The site considered here on the putative pre-16S rRNA nuclease from Gammaproteobacteria poses a problem of mixed chemistry. A tryptophan, a valine and an isoleucine offer nonpolar surface, but they lie among glutamines, threonines and a few charged residues. A binder has to cover the greasy groups while compensating for any water it strips from their polar neighbors.

The target sequence is: MSQTVLGFDFGTRRIGVAVGQTQTATAQGIATLRYNQCKIPWEQIDELIQTWQPDMLVVGIAEPADGKETDFLKKTLAFSHQLTTRYGLPIRTVDERLTTQQADALIQDNTPAGKSITPRRKSLRDQLAAELILKTYLNDFRSN

The starting design, a minibinder of 63 residues, is: SKKKYKEAKRLFRRVLRMKNKEARKALRKMFREIEKARKAGDDKEAAELIEGFIKLAFKVLAR

Predicted starting complex, target first:
């Protein structure tokens, strides 16, 4: 049976979110969650869980090139554990280094020269990154 | 497939009336991808998008 999955692109100030289905390997960016003062917006995540009723969660992770565990990687892993504790759903991680670079490149290519990325384009970038993370997982899932 | 597409259209009409703006926006975007795949003649992609849409829309509308 097809399962509903929420995918997360965890960031220091923003979290990109996508929803998808396992059997069809379909994914769609649905939200960007902003948070201040390093407090994760659990109420907004609760609403996403209630709305989409996922059967499984996916979190993108990026290990630094030098192999050292950074403060950011520790926060991402803590976020992943908190999702497990709070919702009791299966969780998987996916290497997101290339997918984030792909999302950045797509947004940069569509940004006029000499102009900074607007808040709307940053939100689309985060949603696209979450979408790519989830699509990568779903493609691997379907191949099994 | 033609039956599944008709079901997706019926559900889409209900989606357009749902109160949850963020879910409505996401489901509308998903339906546009169905239409895009159908216009491109990509029947396999369209069928996958239709089934994904039906599952998600039904789940959200049941709330």

All structures and binding changes described here are computational predictions, not experimental observations.

The binder meets the target mainly through two helices. On helix 2, A26, L27 and M30 gather around the target's W52, and K29 lies against the target's Q28. On helix 3, L56 and V60 also touch that tryptophan, while E48 and K59 make polar contacts. Each mutant is made from the working design, the best one so far, and is compared with it. Edits always refer to binder positions.

## Mutant 1: V60M

With V60M, near the end of helix 3, predicted binding is weaker. The original valine rests against the target's T51 and W52. Methionine is also nonpolar, but it is longer and more flexible, and may need more room than this spot offers. The mutant has no reliable modelled pose, so that reason is only an inference. The working design keeps V60.

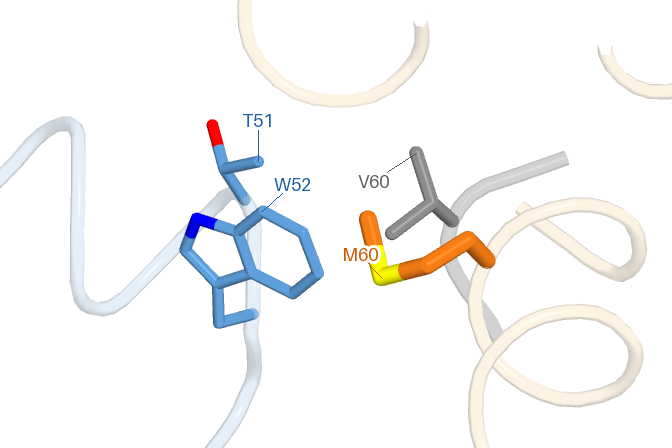
V60M beside the target's T51 and W52, with the old side chain in gray, the new one in orange and target residues in blue. Only one of the repeated predictions is pictured each time, with dashes for its possible hydrogen bonds; a bond that most other predictions lack is treated as absent in the text.

## Mutant 2: E48W

The helix 3 edit E48W is computed to be unfavorable. E48 forms a salt bridge with the target's R142. Tryptophan can stack against arginine, but it cannot supply a negative charge, and losing the charge pair is a plausible cost. Where the new ring would settle is uncertain, and the glutamate stays.

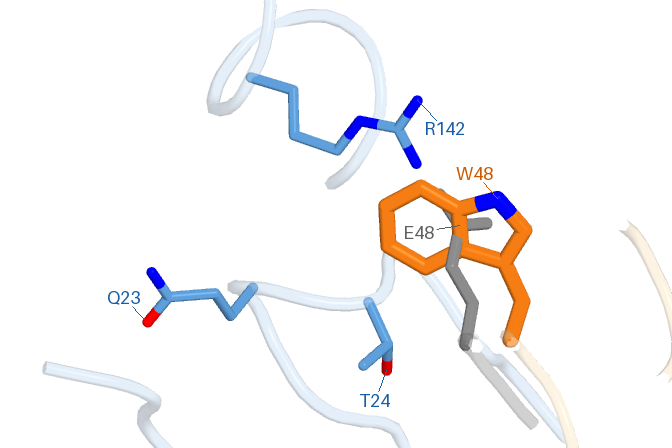
E48W with the target's Q23, T24 and R142.

## Mutant 3: V60F

The V60F mutant is predicted to bind far worse. A rigid aromatic ring replaces the compact valine that meets the target's T51 and W52, and the complex can no longer be modelled with confidence. Taken with V60M, this suggests limited space, in which a ring is even harder to accommodate than a flexible chain. V60 is retained.

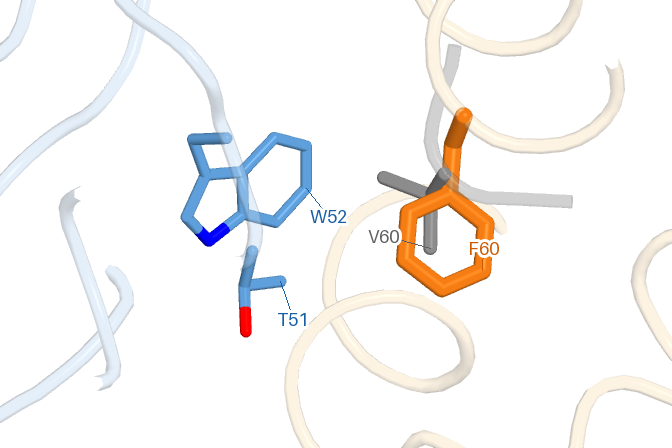
V60F next to the target's T51 and W52.

## Mutant 4: L56F

The modelled interface deteriorates with L56F, in helix 3. Leucine here sits in the middle of the site, touching the target's V19, Q21 and W52. Phenylalanine preserves the nonpolar character, so its larger, flatter shape is the likelier problem, although no dependable pose is available to check this. The edit is dropped.

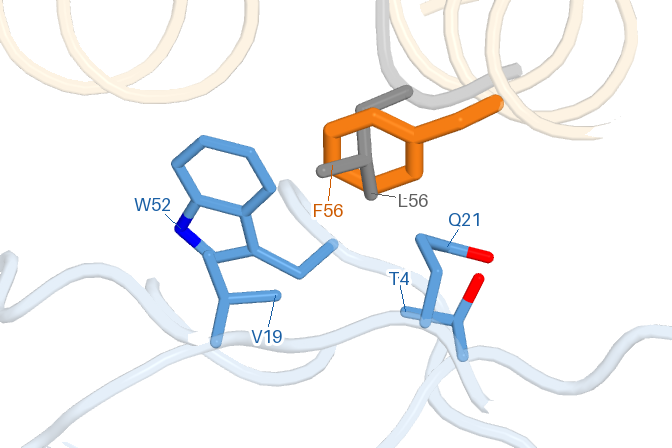
L56F among the target's T4, V19, Q21 and W52.

## Mutant 5: E33Y

Making the edit E33Y in helix 2 weakens predicted binding. E33 only grazes the target's Q28, so there is little direct contact to lose. Tyrosine removes the charge and adds an aromatic surface, but its placement is unresolved and the contacts do not explain the decline. The working design is unchanged.

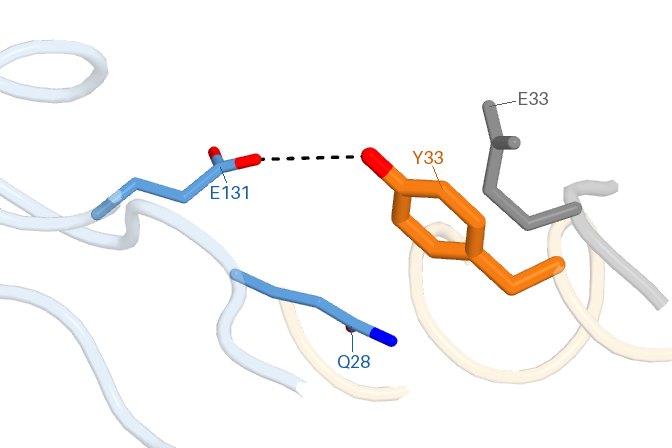
E33Y with the target's Q28 and E131.

## Mutant 6: A26L

A26L, also in helix 2, gives a mutant that is predicted to bind worse. The alanine's methyl group fits against the target's I30 and W52. Leucine could bury more surface, but it may not fit while the helix lies in its present position. That reading is tentative, since the mutant lacks a trustworthy pose of its own. Alanine is kept.

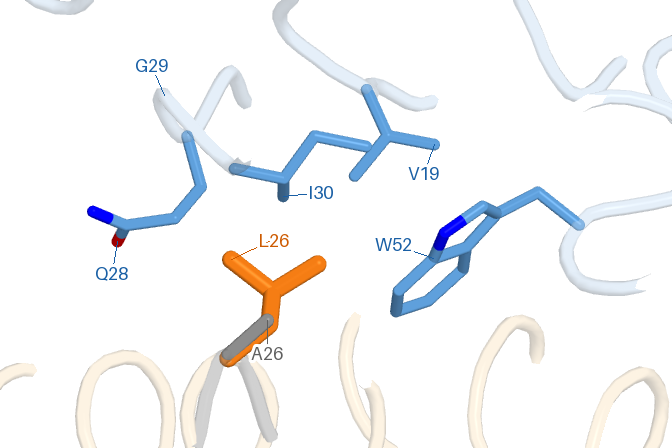
A26L laid onto the earlier design's pose, with the target's V19, Q28, G29, I30 and W52.

## Mutant 7: G52I

Predicted binding is weaker after G52I. This helix 3 glycine makes only glancing contact with the target's Q21, T24 and T26. Sparse contact at a glycine can mean either an empty pocket or a close approach with little room for a side chain. The outcome hints at the latter, though the isoleucine cannot be placed reliably. G52 remains.

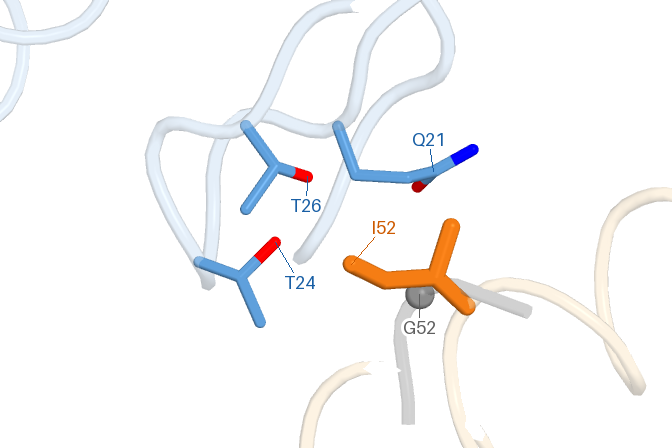
G52I near the target's Q21, T24 and T26.

## Mutant 8: M30V

The helix 2 edit M30V is computed to be strongly unfavorable. Methionine reaches both Q28 and W52 on the target. Valine is shorter and branches right beside the backbone, which also makes it a poorer helix former. Lost reach or a less stable helix could be responsible, and the uncertain pose leaves the question open. The working design keeps M30.

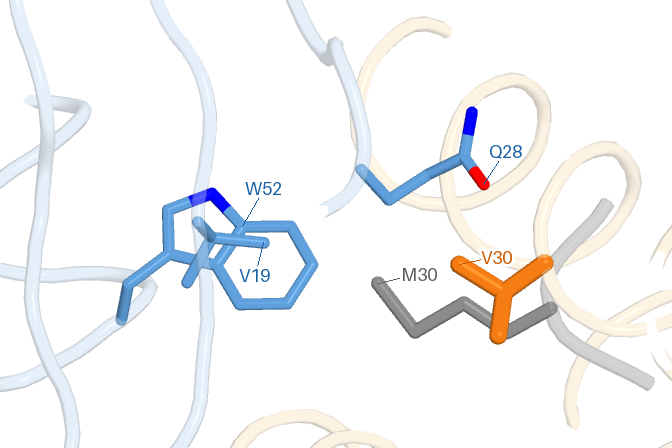
M30V with the target's V19, Q28 and W52.

## Mutant 9: L49I

With L49I, in helix 3, the modelled interface deteriorates. L49 leans on the target's T26. Isoleucine has the same atoms with the branch moved closer to the backbone, so even a change of shape alone appears to matter here. No convincing pose shows how, and the edit is set aside.

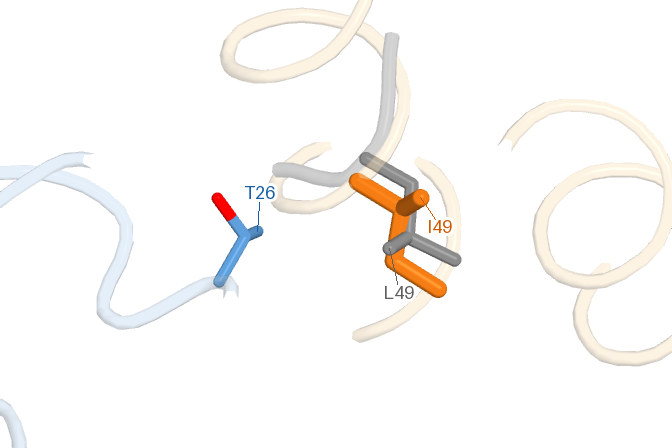
L49I beside the target's T26.

## Mutant 10: A26F

A26F leaves predicted binding about the same. Where alanine touches the target's I30 and W52, phenylalanine spreads over the target's V19, G20, Q21, T26, A27, Q28 and W52, and its backbone hydrogen bonds to that Q28.

The binder also shifts. Its E22 gains hydrogen bonds to the target's Q28 and contact with the target's I30, but L27 leaves the target's W52, and K29 and M30 leave the target's Q28. Gains and losses seem to cancel, which shows why an edit must be judged across the whole interface. As with A26L, the original pose appears to lack room for a large residue. The edit is not carried forward.

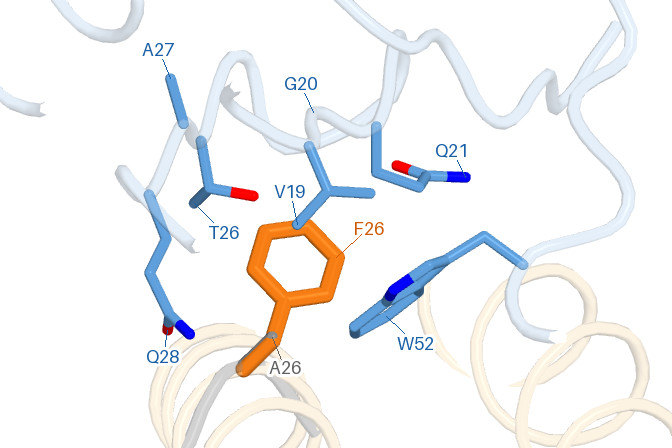
A26F with the old binder laid onto the new pose, showing the target's V19, G20, Q21, T26, A27, Q28 and W52.

## Mutant 11: R63Q

With R63Q, at the binder's C-terminus just past helix 3, predicted binding is much stronger. Arginine simply lies against the target's Q53. Glutamine instead hydrogen bonds to the backbone of the target's Q50 and T51 and rests against that threonine.

Backbone groups near the end of a helix often lack partners within their own chain, and a side-chain amide is well suited to supply them. Securing the binder's tail to the end of this target helix probably accounts for the gain. R63Q enters the working design.

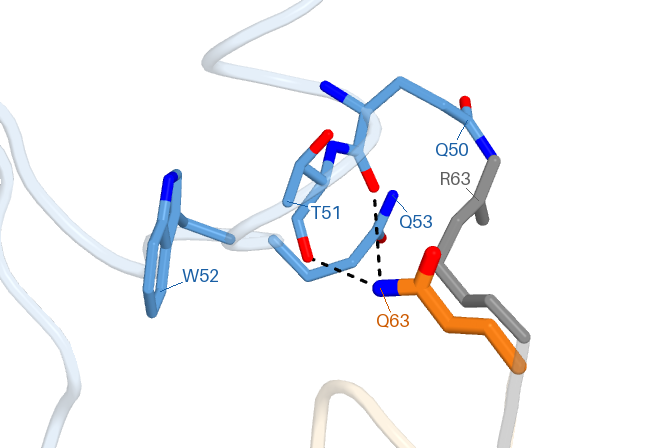
R63Q with the target's Q50, T51, W52 and Q53.

## Mutant 12: K55L

The modelled interface improves with K55L, in helix 3. In the working design, K55 touches the target's S2 and hydrogen bonds to the target's Q23. Leucine gives these up and settles against the target's Q21, while the binder's Q63 loses its bond to the backbone of the target's Q50.

Exposed hydrogen bonds are often worth little because water competes for them. Leucine may gain more by covering the glutamine with a nonpolar side chain that is less mobile than lysine. K55L is carried forward alongside R63Q.

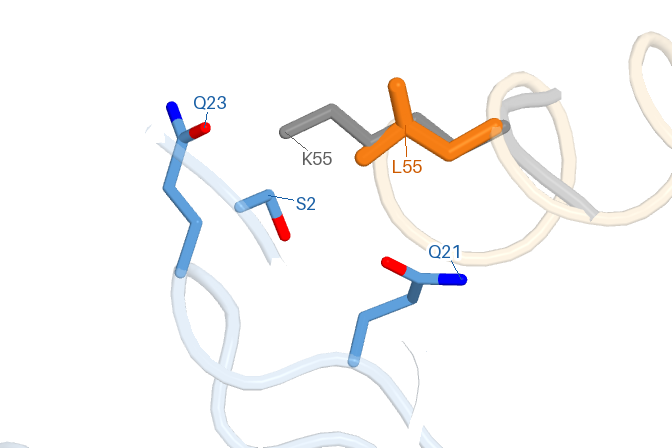
K55L near the target's S2, Q21 and Q23.

## Mutant 13: L49I

Made in the updated working design, L49I is again computed to be unfavorable. Leucine and isoleucine both just brush the target's T26. Over on helix 2, A23 gains contact with the target's W52 and M30 loses it. These changes offer no clear cause, but the preference for leucine now holds in two backgrounds, and L49 stays.

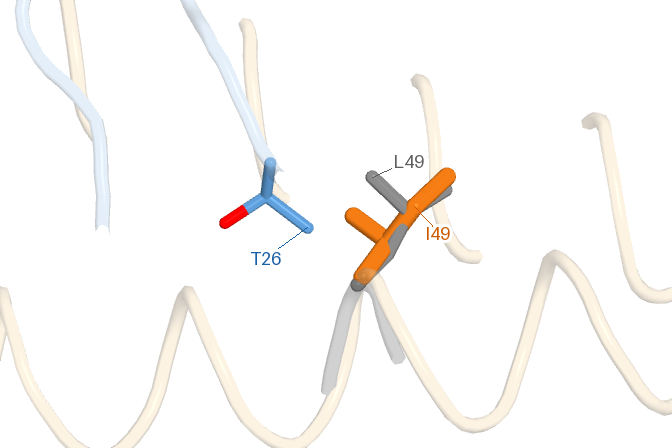
L49I and the target's T26.

## Mutant 14: L56F

When L56F is made in this background, the mutant is predicted to bind far worse. The ring keeps leucine's contacts with the target's V19, Q21 and W52 and adds the target's G20. However, the binder's E48 loses its salt bridge to the target's R142, and the binder's E51 comes away from the target's T24. A bulkier residue at the center may be prying the earlier part of helix 3 off the surface. Leucine is retained.

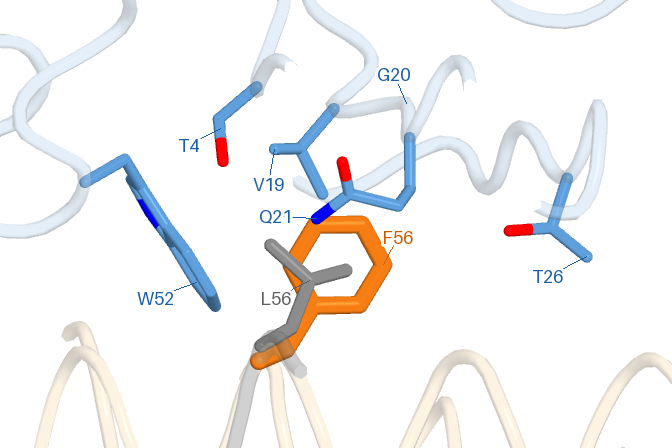
L56F among the target's T4, V19, G20, Q21, T26 and W52.

## Mutant 15: E33K

The charge reversal E33K, in helix 2, is computed to be favorable. Glutamate scarcely reaches the target's Q28. Lysine hydrogen bonds to that residue and to the backbone of the target's A27, and forms a salt bridge with the target's E131. Nearby, the binder's A23 gains contact with the target's W52 as M30 loses it.

The likely benefit is a positive group where the target presents a negative charge and hydrogen bond acceptors. E33Y also removes the acid yet weakens predicted binding in the starting design, which suggests that removal alone is not enough. E33K joins the working design.

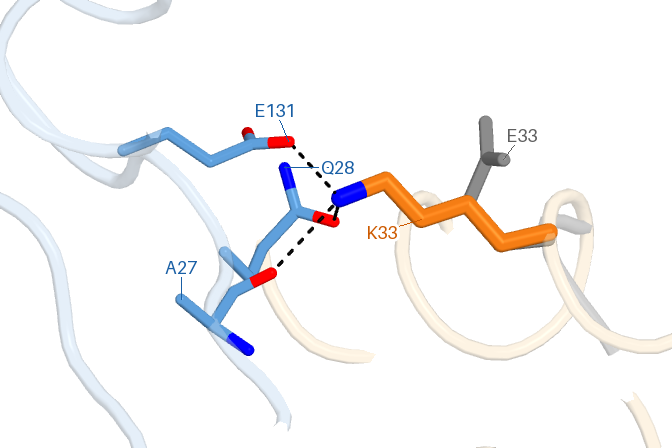
E33K with the target's A27, Q28 and E131.

## Mutant 16: E51W

Predicted binding weakens with E51W, in helix 3. Both glutamate and tryptophan lie against the target's T24, so the large ring finds no additional partner. The binder's K59 picks up contact with the target's T4, evidently without making up the difference. The ring may remain largely in water, where glutamate is more at home. The edit is discarded.

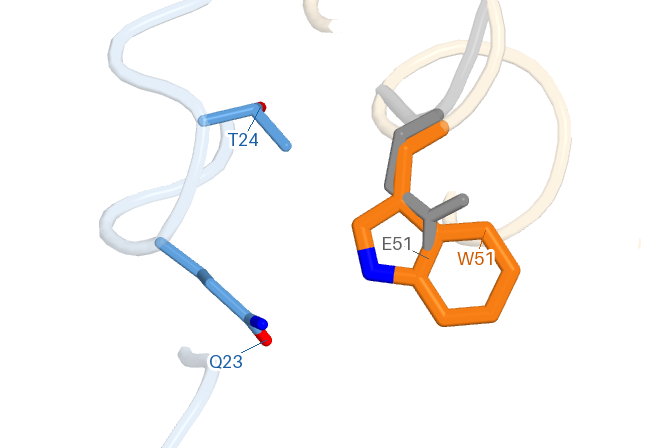
E51W beside the target's Q23 and T24.

## Mutant 17: E51F

The E51F mutant is predicted to bind worse. Phenylalanine touches the target's T24 just as glutamate does, so the contacts alone give no reason for the result. Since both aromatic edits fare poorly, this position probably offers too little burial to repay the loss of a soluble, charged side chain. The working design keeps E51.

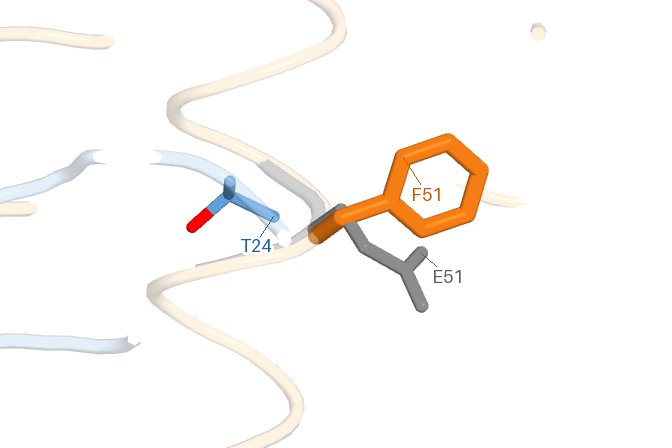
E51F beside the target's T24.

## Mutant 18: Q63N

With Q63N at the C-terminus, predicted binding is essentially unchanged. In the working design, glutamine hydrogen bonds to the backbone of the target's T51. Asparagine, one methylene shorter, bonds to the backbone of both Q50 and T51 on the target. Either amide seems able to secure the tail, and the added bond brings no clear advantage. Q63 stays.

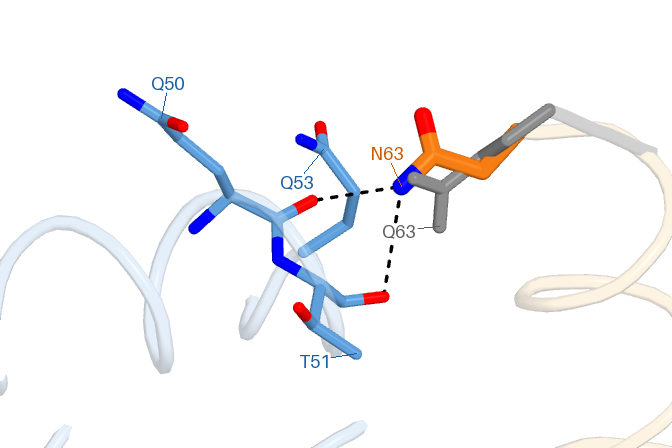
Q63N with the target's Q50, T51 and Q53.

## The resulting design

The best design overall carries E33K, K55L and R63Q. It is predicted to bind far better than the starting design, and its interface is modelled with confidence.

Its sequence is: SKKKYKEAKRLFRRVLRMKNKEARKALRKMFRKIEKARKAGDDKEAAELIEGFILLAFKVLAQ

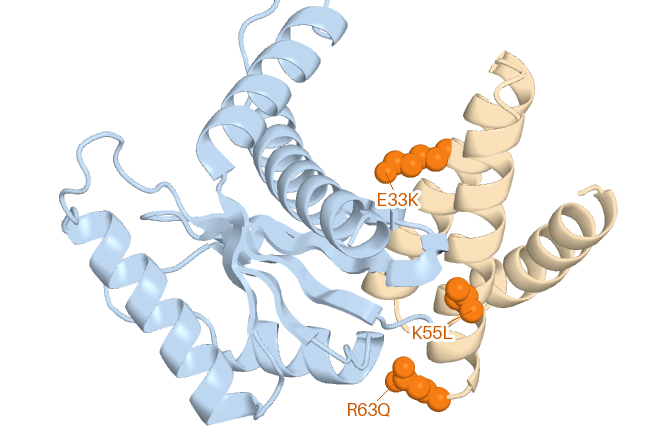
The whole final complex, with the target in pale blue, the binder in pale orange and the side chains that differ from the start as orange spheres.

## What this target wants from a binder

The predictions favor a nonpolar center built from side chains of modest size. The binder's A23, A26, L27, L56 and V60 surround the target's W52, and L56 also covers the target's V19 and Q21. Beside them, leucine is preferred to lysine at binder position 55, against the target's Q21. Methionine is preferred to valine at position 30, against the target's Q28, and leucine to isoleucine at position 49, against the target's T26.

Around this center, the predictions favor polar groups matched to specific partners. An amide at binder position 63, either glutamine or asparagine, engages the target's backbone at T51. Lysine at position 33 pairs with the target's E131, and glutamate at position 48 with the target's R142. The final model also has hydrogen bonds from the binder's N20 to the target's T51, from K29 to the target's Q127, and from K59 to the target's T4 and Q53 backbone, though no edit tests their importance.

The main thing to avoid is bulk added for its own sake. The larger side chains tried at binder positions 52, 56 and 60 weaken predicted binding, as do the aromatic rings tried at 33, 48 and 51. Enlarging position 26 at best exchanges one set of contacts for another. The models favor keeping the close fit around the target's tryptophan and complementing the charges and backbone groups at its rim.